# Editing a nanobody against SixA

The target is the bacterial phosphohistidine phosphatase SixA.

Target sequence: MDLILWRHAEAEPGDEGLPDIERALTPKGQKQAKRMGQWLDSQLPESCRILVSPAVRTVQTAEGLGRKYKTVPALAPGAEAAAILKAANWPASKETVVIVGHQPTLGQVAALLLAGEELDWEMKKAGAWWFVQREPEEPVTLKAVMSADLVVK

Starting nanobody, numbered sequentially rather than by an antibody scheme: EVQLVESGGGLVQAGGSLRLSCAASGFTSSIGFTDWYRQAPGKQRVVVASIFKSGSIFYSNSVKGRFTISRDNAKNTVYLQMNSLKPEDTAVYYCAAFAPSDRDGTLYFYWGQGTQVTVSS

The two are predicted to dock like this:
């Protein structure tokens, strides 16, 4: 199974009276989402599951990929690492899964998969971490870490 | 040698209860999380419940409210209490654990052999 953890791109700061879940991407964030989305689309198989937090910023990030996606309430801001892994059906999914979500949760999932502990590892805005486990008897490997500033126009 | 051994499966009438056990042995490092999966005939294997090292617990919608996962750290055993069983719960139930290898510290997903649960109408 392949699992991609994709952090939402740069979002506007909150203001009083705007619910956090409604914060949208900045113009820079929209460019980041487009760059990362184009790169991911070029690397992902034709058949994959794209699961997105219902927050505006994660939906807008996922739209940069240009594929069908589903919003999943369990992935909302404040989700636990368990919710991410179980939404993906890790490691038993037959399809590649992309999770578009939030810190600190995505970094905690990454730490769990590579170090066995839920640590607050840093993940860049719009960044993507690509995990692989091919066979039950094989270890989890990190195939790639990509950020928007490394994607060639 | 790392092993996961399931027990407690069997035949039960609809509405009945079973308690599955998953005994873990040979792990020298703490387990990151432990899952119960099930596989019905002709279906893919799916997760039904999970318990994480942090204490976080997950249930699939199909079992939520009927099944309870728990852990006894002194016995290195994870349990699945299954109540209000339905014919649709008929499956092979597998225990699985995500943990570091004793040999090189890399992380693996270890599987038990499975235990059959049959719920008759």
């Amino acid at each position: 199974m392949d699992l991609i953890l994709w952090r939402h791109a740069e979002a506007e700061p909150g203001d009083e009276g705007l619910p956090d879940i409604e914060r949208a991407l900045t113009p820079k964030g929209q460019k980041q989402a487009k760059r990362m989305g184009q790169w991911l689309d070029s690397q992902l198989p034709e058949s994959c599951r794209i699961l997105v937090s219902p927050a505006v910023r994660t939906v807008q990030t996922a739209e940069g990929l240009g594929r069908k996606y589903k919003t999943v309430p369990a992935l909302a801001p404040g989700a636990e690492a368990a919710a991410i892994l179980k939404a993906a059906n890790w490691p038993a999914s037959k399809e590649t899964v992309v999770i578009v979500g939030h810190q600190p949760t995505l970094g905690q999932v990454a730490a769990l998969l590579l170090a066995g502990e839920e640590l607050d590892w840093e993940m860049k805005k719009a960044g993507a971490w690509w995990f692989v486990q091919r066979e039950p008897e094989e270890p989890v490997t990190l195939k790639a870490v990509m950020s928007a500033d490394l994607v060639v126009k | 040698e790392v092993q996961l051994v399931e027990s407690g499966g069997g035949l039960v009438q609809a509405g009945g209860s079973l308690r599955l056990s998953c005994a873990a042995s040979g792990f020298t490092s703490s387990i990151g999380f432990t899952d119960w999966y099930r596989q019905a005939p002709g279906k893919q294997r799916v997760v039904v419940a999970s318990i994480f090292k942090s204490g976080s617990i997950f249930y699939s919608n199909s079992v939520k409210g009927r099944f309870t996962i728990s852990r006894d750290n002194a016995k290195n055993t994870v349990y699945l209490q299954m109540n209000s069983l339905k014919p649709e719960d008929t499956a092979v139930y597998y225990c699985a654990a995500f943990a570091p290898s004793d040999r090189d510290g890399t992380l693996y997903f270890y599987w038990g052999q499975g235990t059959q649960v049959t719920v008759s109408s």

Every structure and binding outcome here comes from computation, not measurement.

## Round 1: S54->R

Q: How does the S54->R variant bind compared with the starting design, our first parent sequence?

A: It is predicted to bind more weakly. In CDR2, S54 hydrogen-bonds to the target's E118. Arginine might seem a natural partner for glutamate, but the variant cannot be placed reliably, perhaps because the long side chain fits poorly.

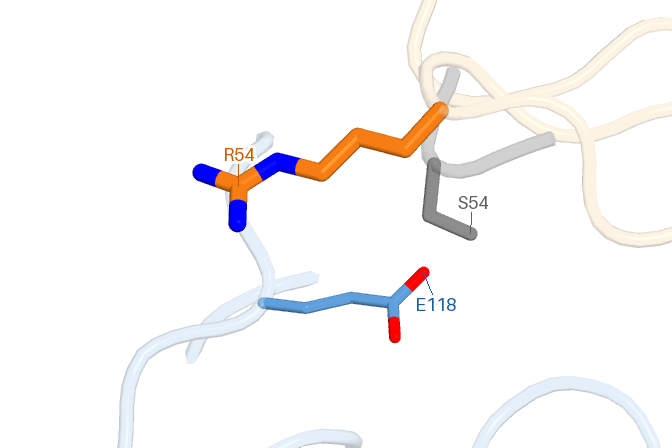
S54->R is overlaid on the parent's pose, with the old side chain gray, the new one orange and target E118 blue. Here and below, any dashes link polar atoms that lie close in one sampled model; the text follows the consensus of the predictions, so the two can differ.

## Round 2: F58->D

Q: How does binding shift, if at all, with F58->D?

A: Predicted binding shifts downward. The CDR2 ring lies against the target's K86, and with aspartate the binding geometry becomes uncertain. Covering lysine's hydrocarbon stem may matter more here than matching its charge.

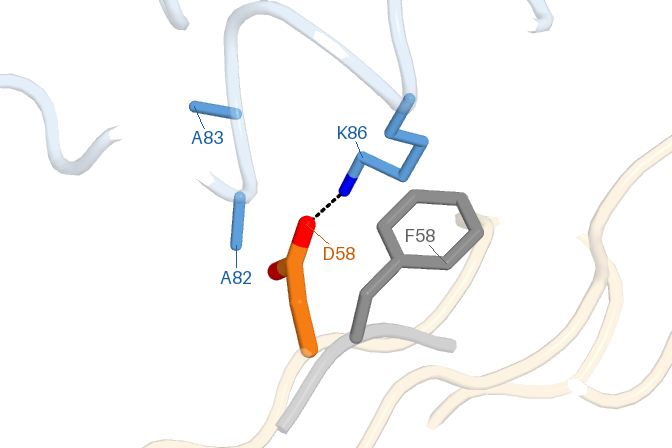
F58->D appears beside target A82, A83 and K86.

## Round 3: F58->Y

Q: Does F58->Y reduce the binder's hold on the target?

A: No, the modelled hold is about the same. Tyrosine rests on the target's K86 as phenylalanine does, suggesting that either ring serves. The parent sequence keeps F58.

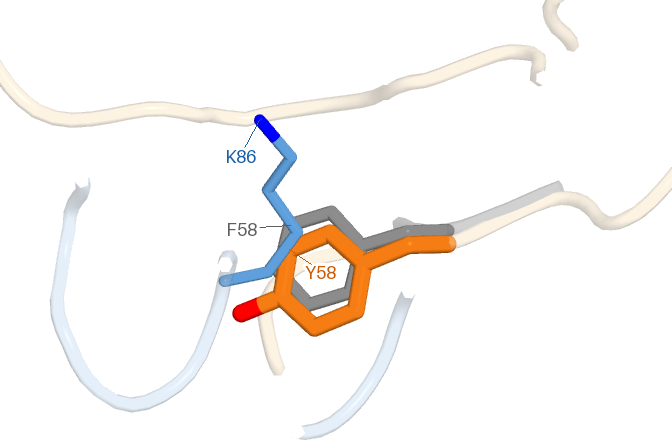
F58->Y is shown with target K86.

## Round 4: D35->Q/F52->N

Q: How does D35->Q/F52->N compare with the parent sequence?

A: It is predicted to bind far more weakly. In the parent, CDR1's D35 forms a salt bridge with target K86, while CDR2's F52 covers target A82, L85, K86 and L112. The variant has no dependable placement. Neutral amides remove both a charge and a broad nonpolar face, and either loss could be responsible.

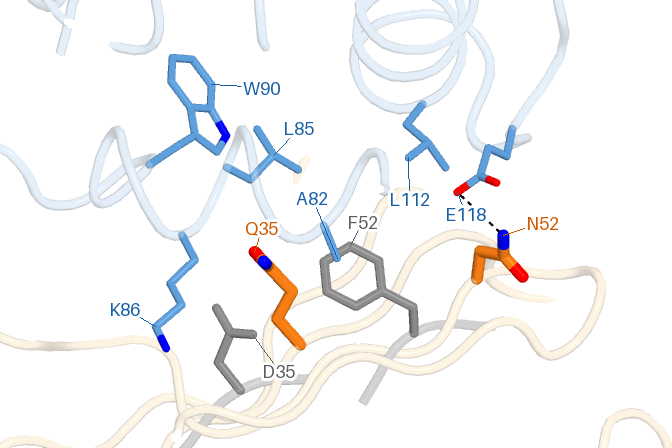
D35->Q/F52->N appears among target A82, L85, K86, W90, L112 and E118.

## Round 5: F109->L

Q: Which way, if any, does binding move with F109->L?

A: Computed binding moves downward. F109, in CDR3, sits against the target's P91, a common pairing of aromatic ring and proline. Leucine is also nonpolar, but its variant yields no trustworthy complex, so the contacts leave the cause open.

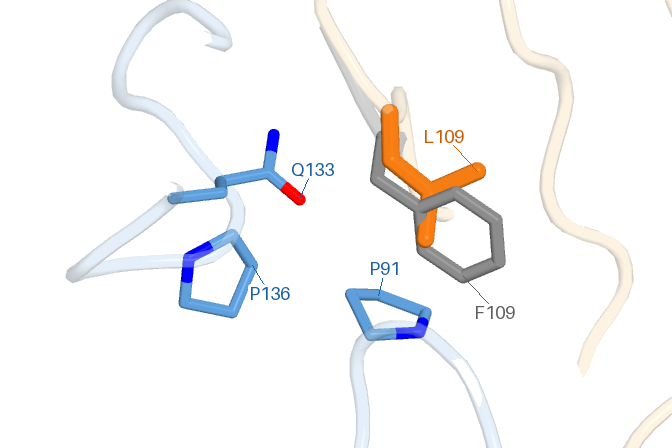
F109->L is drawn with target P91, Q133 and P136.

## Round 6: D104->S/F109->Y

Q: Does D104->S/F109->Y loosen the hold?

A: Yes, the predicted hold is reduced. Of these CDR3 residues, D104 has no lasting target contact, while F109 meets the target's P91. The variant's placement is uncertain, and this round cannot separate the lost charge from the added hydroxyl on the ring.

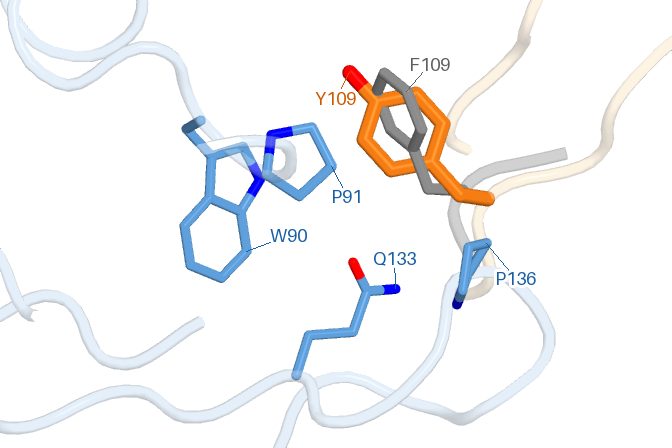
F109->Y appears with target W90, P91, Q133 and P136.

## Round 7: G32->Y

Q: How well does G32->Y bind relative to the parent sequence?

A: It is expected to bind about equally well. CDR1's G32 only grazes target L112 and G116, whereas tyrosine settles against G116. Binder W111 also reaches target P136, but binder F52 leaves target L112, and binder S54 loses its bond to target E118. Gains and losses may cancel, and the edit is not kept.

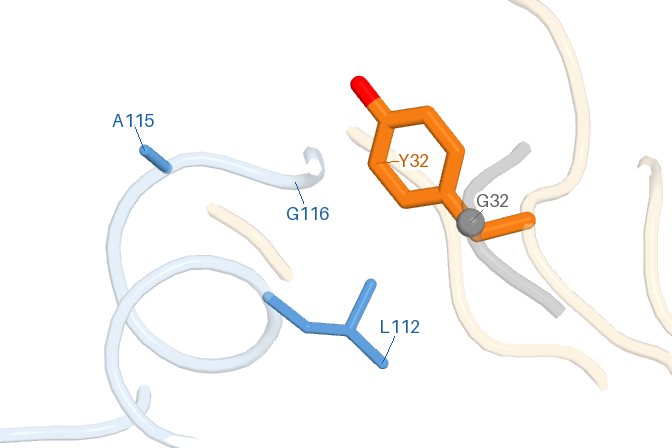
G32->Y is shown near target L112, A115 and G116.

## Round 8: L107->F

Q: What shift in binding, if any, follows L107->F?

A: The predicted shift is downward. CDR3's L107 nestles against target L114, A115 and G116, and its backbone hydrogen-bonds to that of target V140. No convincing arrangement emerges with phenylalanine, whose rigid ring may be too bulky here.

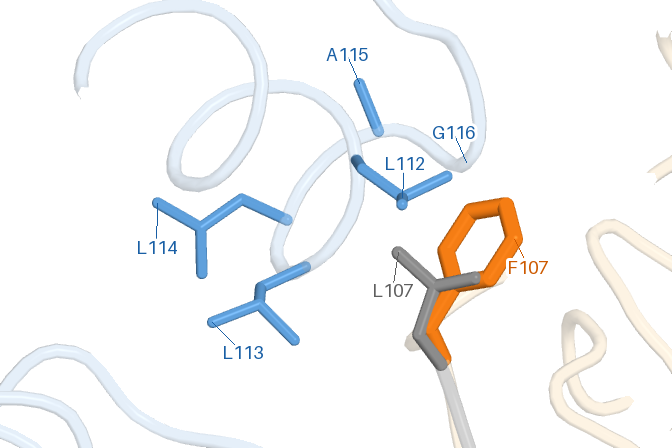
L107->F appears alongside target residues L112 through G116.

## Round 9: F98->Y

Q: Does F98->Y weaken the hold?

A: No, the computed hold is essentially unaffected. Either ring at this CDR3 position contacts target L113 and V140. Tyrosine adds a hydrogen bond to the L113 backbone, but binder L107 loses its backbone bond to target V140, possibly an even trade. F98 stays.

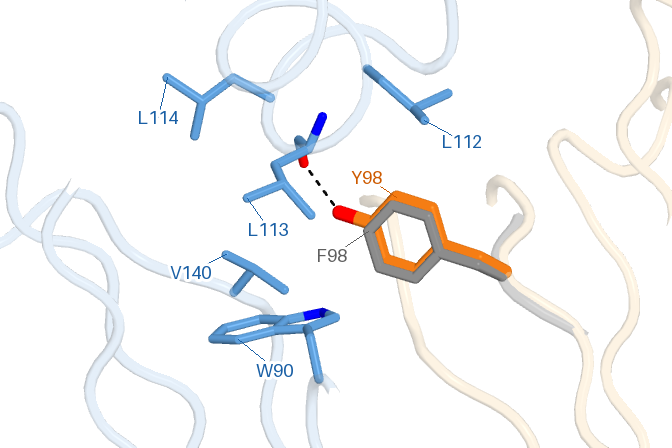
F98->Y is drawn among target W90, L112, L113, L114 and V140.

## Round 10: P100->R

Q: How does the P100->R variant bind compared with the parent sequence?

A: It is predicted to bind more tightly. CDR3's P100 makes no consistent target contact, whereas arginine hydrogen-bonds to the backbone of target A115. Binder L107 loses its backbone bond to target V140, but arginine's reach, or release from proline's rigidity, may outweigh that. P100->R enters the parent sequence.

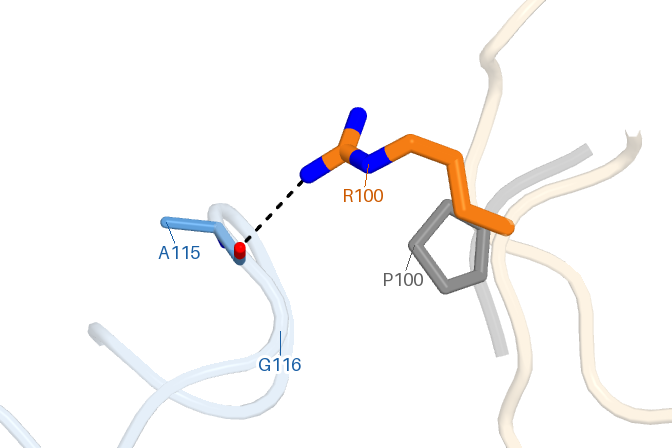
P100->R is shown with target A115 and G116.

## Round 11: D104->S

Q: How does binding shift, if at all, with D104->S alone?

A: Predicted binding shifts sharply downward. D104 has no persistent partner on the target and the variant cannot be positioned with confidence, so contacts do not explain this. Aspartate might support CDR3's shape. Its removal could also account for round 6, although the parent differed there.

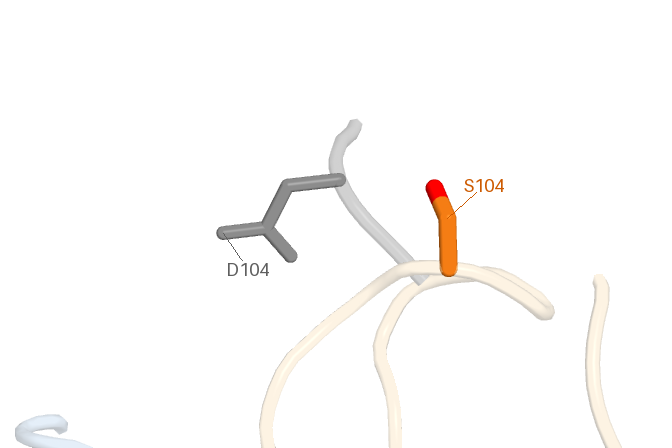
D104->S is overlaid on the parent's pose, with no target residue near enough to draw.

## Round 12: G32->I

Q: Does G32->I reduce the binder's hold?

A: No, the modelled hold becomes far firmer. Isoleucine presses against target L112 and G116, which glycine only skims. Its branched, nonpolar side chain plausibly fits this spot better than tyrosine's ring.

Elsewhere, hydrogen bonds involving backbone atoms form from binder Q44, V47 and L107 to target K94, N89 and V140, respectively. Binder K53 loses a salt bridge to target E117, and binder S54 its bond to target E118, so that bond looks dispensable. G32->I joins P100->R in the parent sequence.

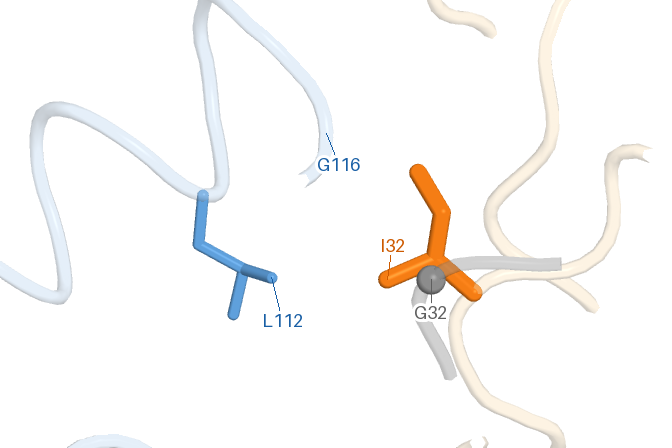
G32->I appears beside target L112 and G116.

## Round 13: F98->R/T106->G

Q: How does F98->R/T106->G compare with the parent sequence?

A: It is predicted to bind far more weakly. In CDR3, arginine still touches target V140 and hydrogen-bonds to target Q133 and the L113 backbone, but gives up the ring's packing against L113. Glycine removes T106's faint contact with target P139, and binder L107 loses its backbone bond to target V140. A charge on a nonpolar patch or a floppier loop could each be costly. Neither edit is kept.

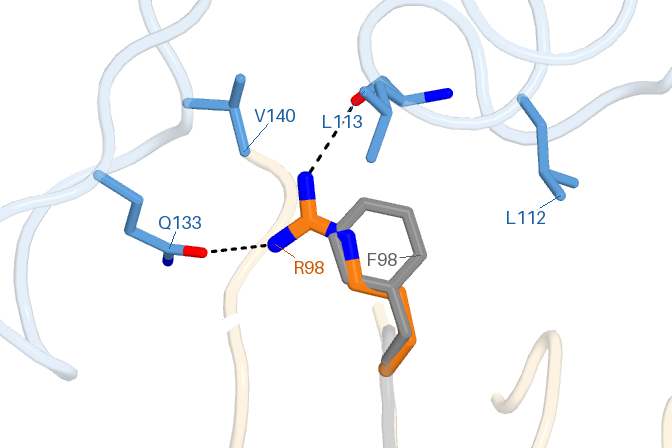
F98->R is drawn with target L112, L113, Q133 and V140.

## Round 14: F33->L

Q: Which way, if any, does F33->L move binding?

A: Computed binding drops steeply. CDR1's F33 spans target L85, K86 and L112, while leucine merely brushes K86. It seems too small to cover this helical surface, and a new contact between binder V46 and target N89 does not compensate. F33 stays.

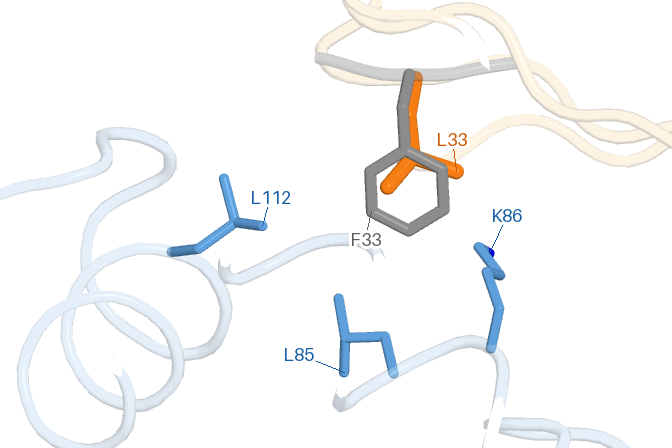
F33->L is shown with target L85, K86 and L112.

## Round 15: Y108->R/F109->T

Q: Does Y108->R/F109->T loosen the hold?

A: No, the predicted hold becomes firmer. In CDR3, arginine retains tyrosine's contacts with target E137, E138 and P139 and adds a hydrogen bond to the E137 backbone. Its charge may suit this acidic loop. Threonine stays against target P91 and hydrogen-bonds to target Q133.

Binder T106, Y110 and W111 also settle onto target P139, E137 and A92, respectively. Both edits are carried forward, though neither can be credited alone.

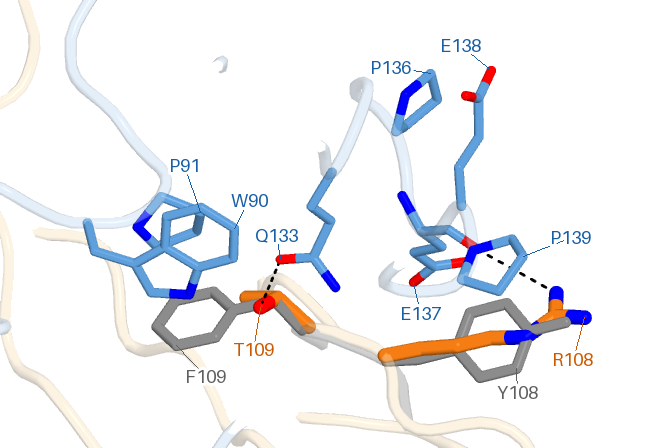
Y108->R/F109->T appears with target residues including P91, Q133, E137, E138 and P139.

## The resulting design

The best design overall carries G32->I/P100->R/Y108->R/F109->T and is predicted to bind far better than the start.

Final sequence: EVQLVESGGGLVQAGGSLRLSCAASGFTSSIIFTDWYRQAPGKQRVVVASIFKSGSIFYSNSVKGRFTISRDNAKNTVYLQMNSLKPEDTAVYYCAAFARSDRDGTLRTYWGQGTQVTVSS

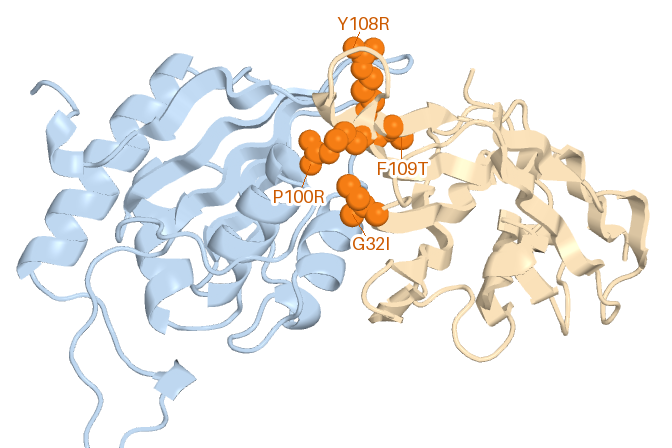
The final complex shows the target in pale blue and the binder in pale orange, with side chains that differ from the start as orange spheres.

## What SixA wants from a binder

The predictions favor nonpolar cover over the target's helical surface around L85, K86 and L112. On the binder, that means isoleucine at 32, phenylalanine at 33 and either phenylalanine or tyrosine at 58. They also favor keeping binder F52 and the salt bridge from binder D35 to target K86, though these were only changed together.

In CDR3, they favor a ring at 98 against target L113 and V140, leucine at 107, and arginine at 100 reaching the target's backbone. As a pair, binder R108 and T109 suit the target's acidic loop and nearby Q133.

The predictions discourage arginine at binder position 54 and aspartate at 58, despite opposite charges nearby on the target. They also discourage swapping leucine and phenylalanine at binder positions 33, 107 or 109, the F98->R/T106->G pair, and serine in place of binder D104, which appears to matter even without a lasting target contact.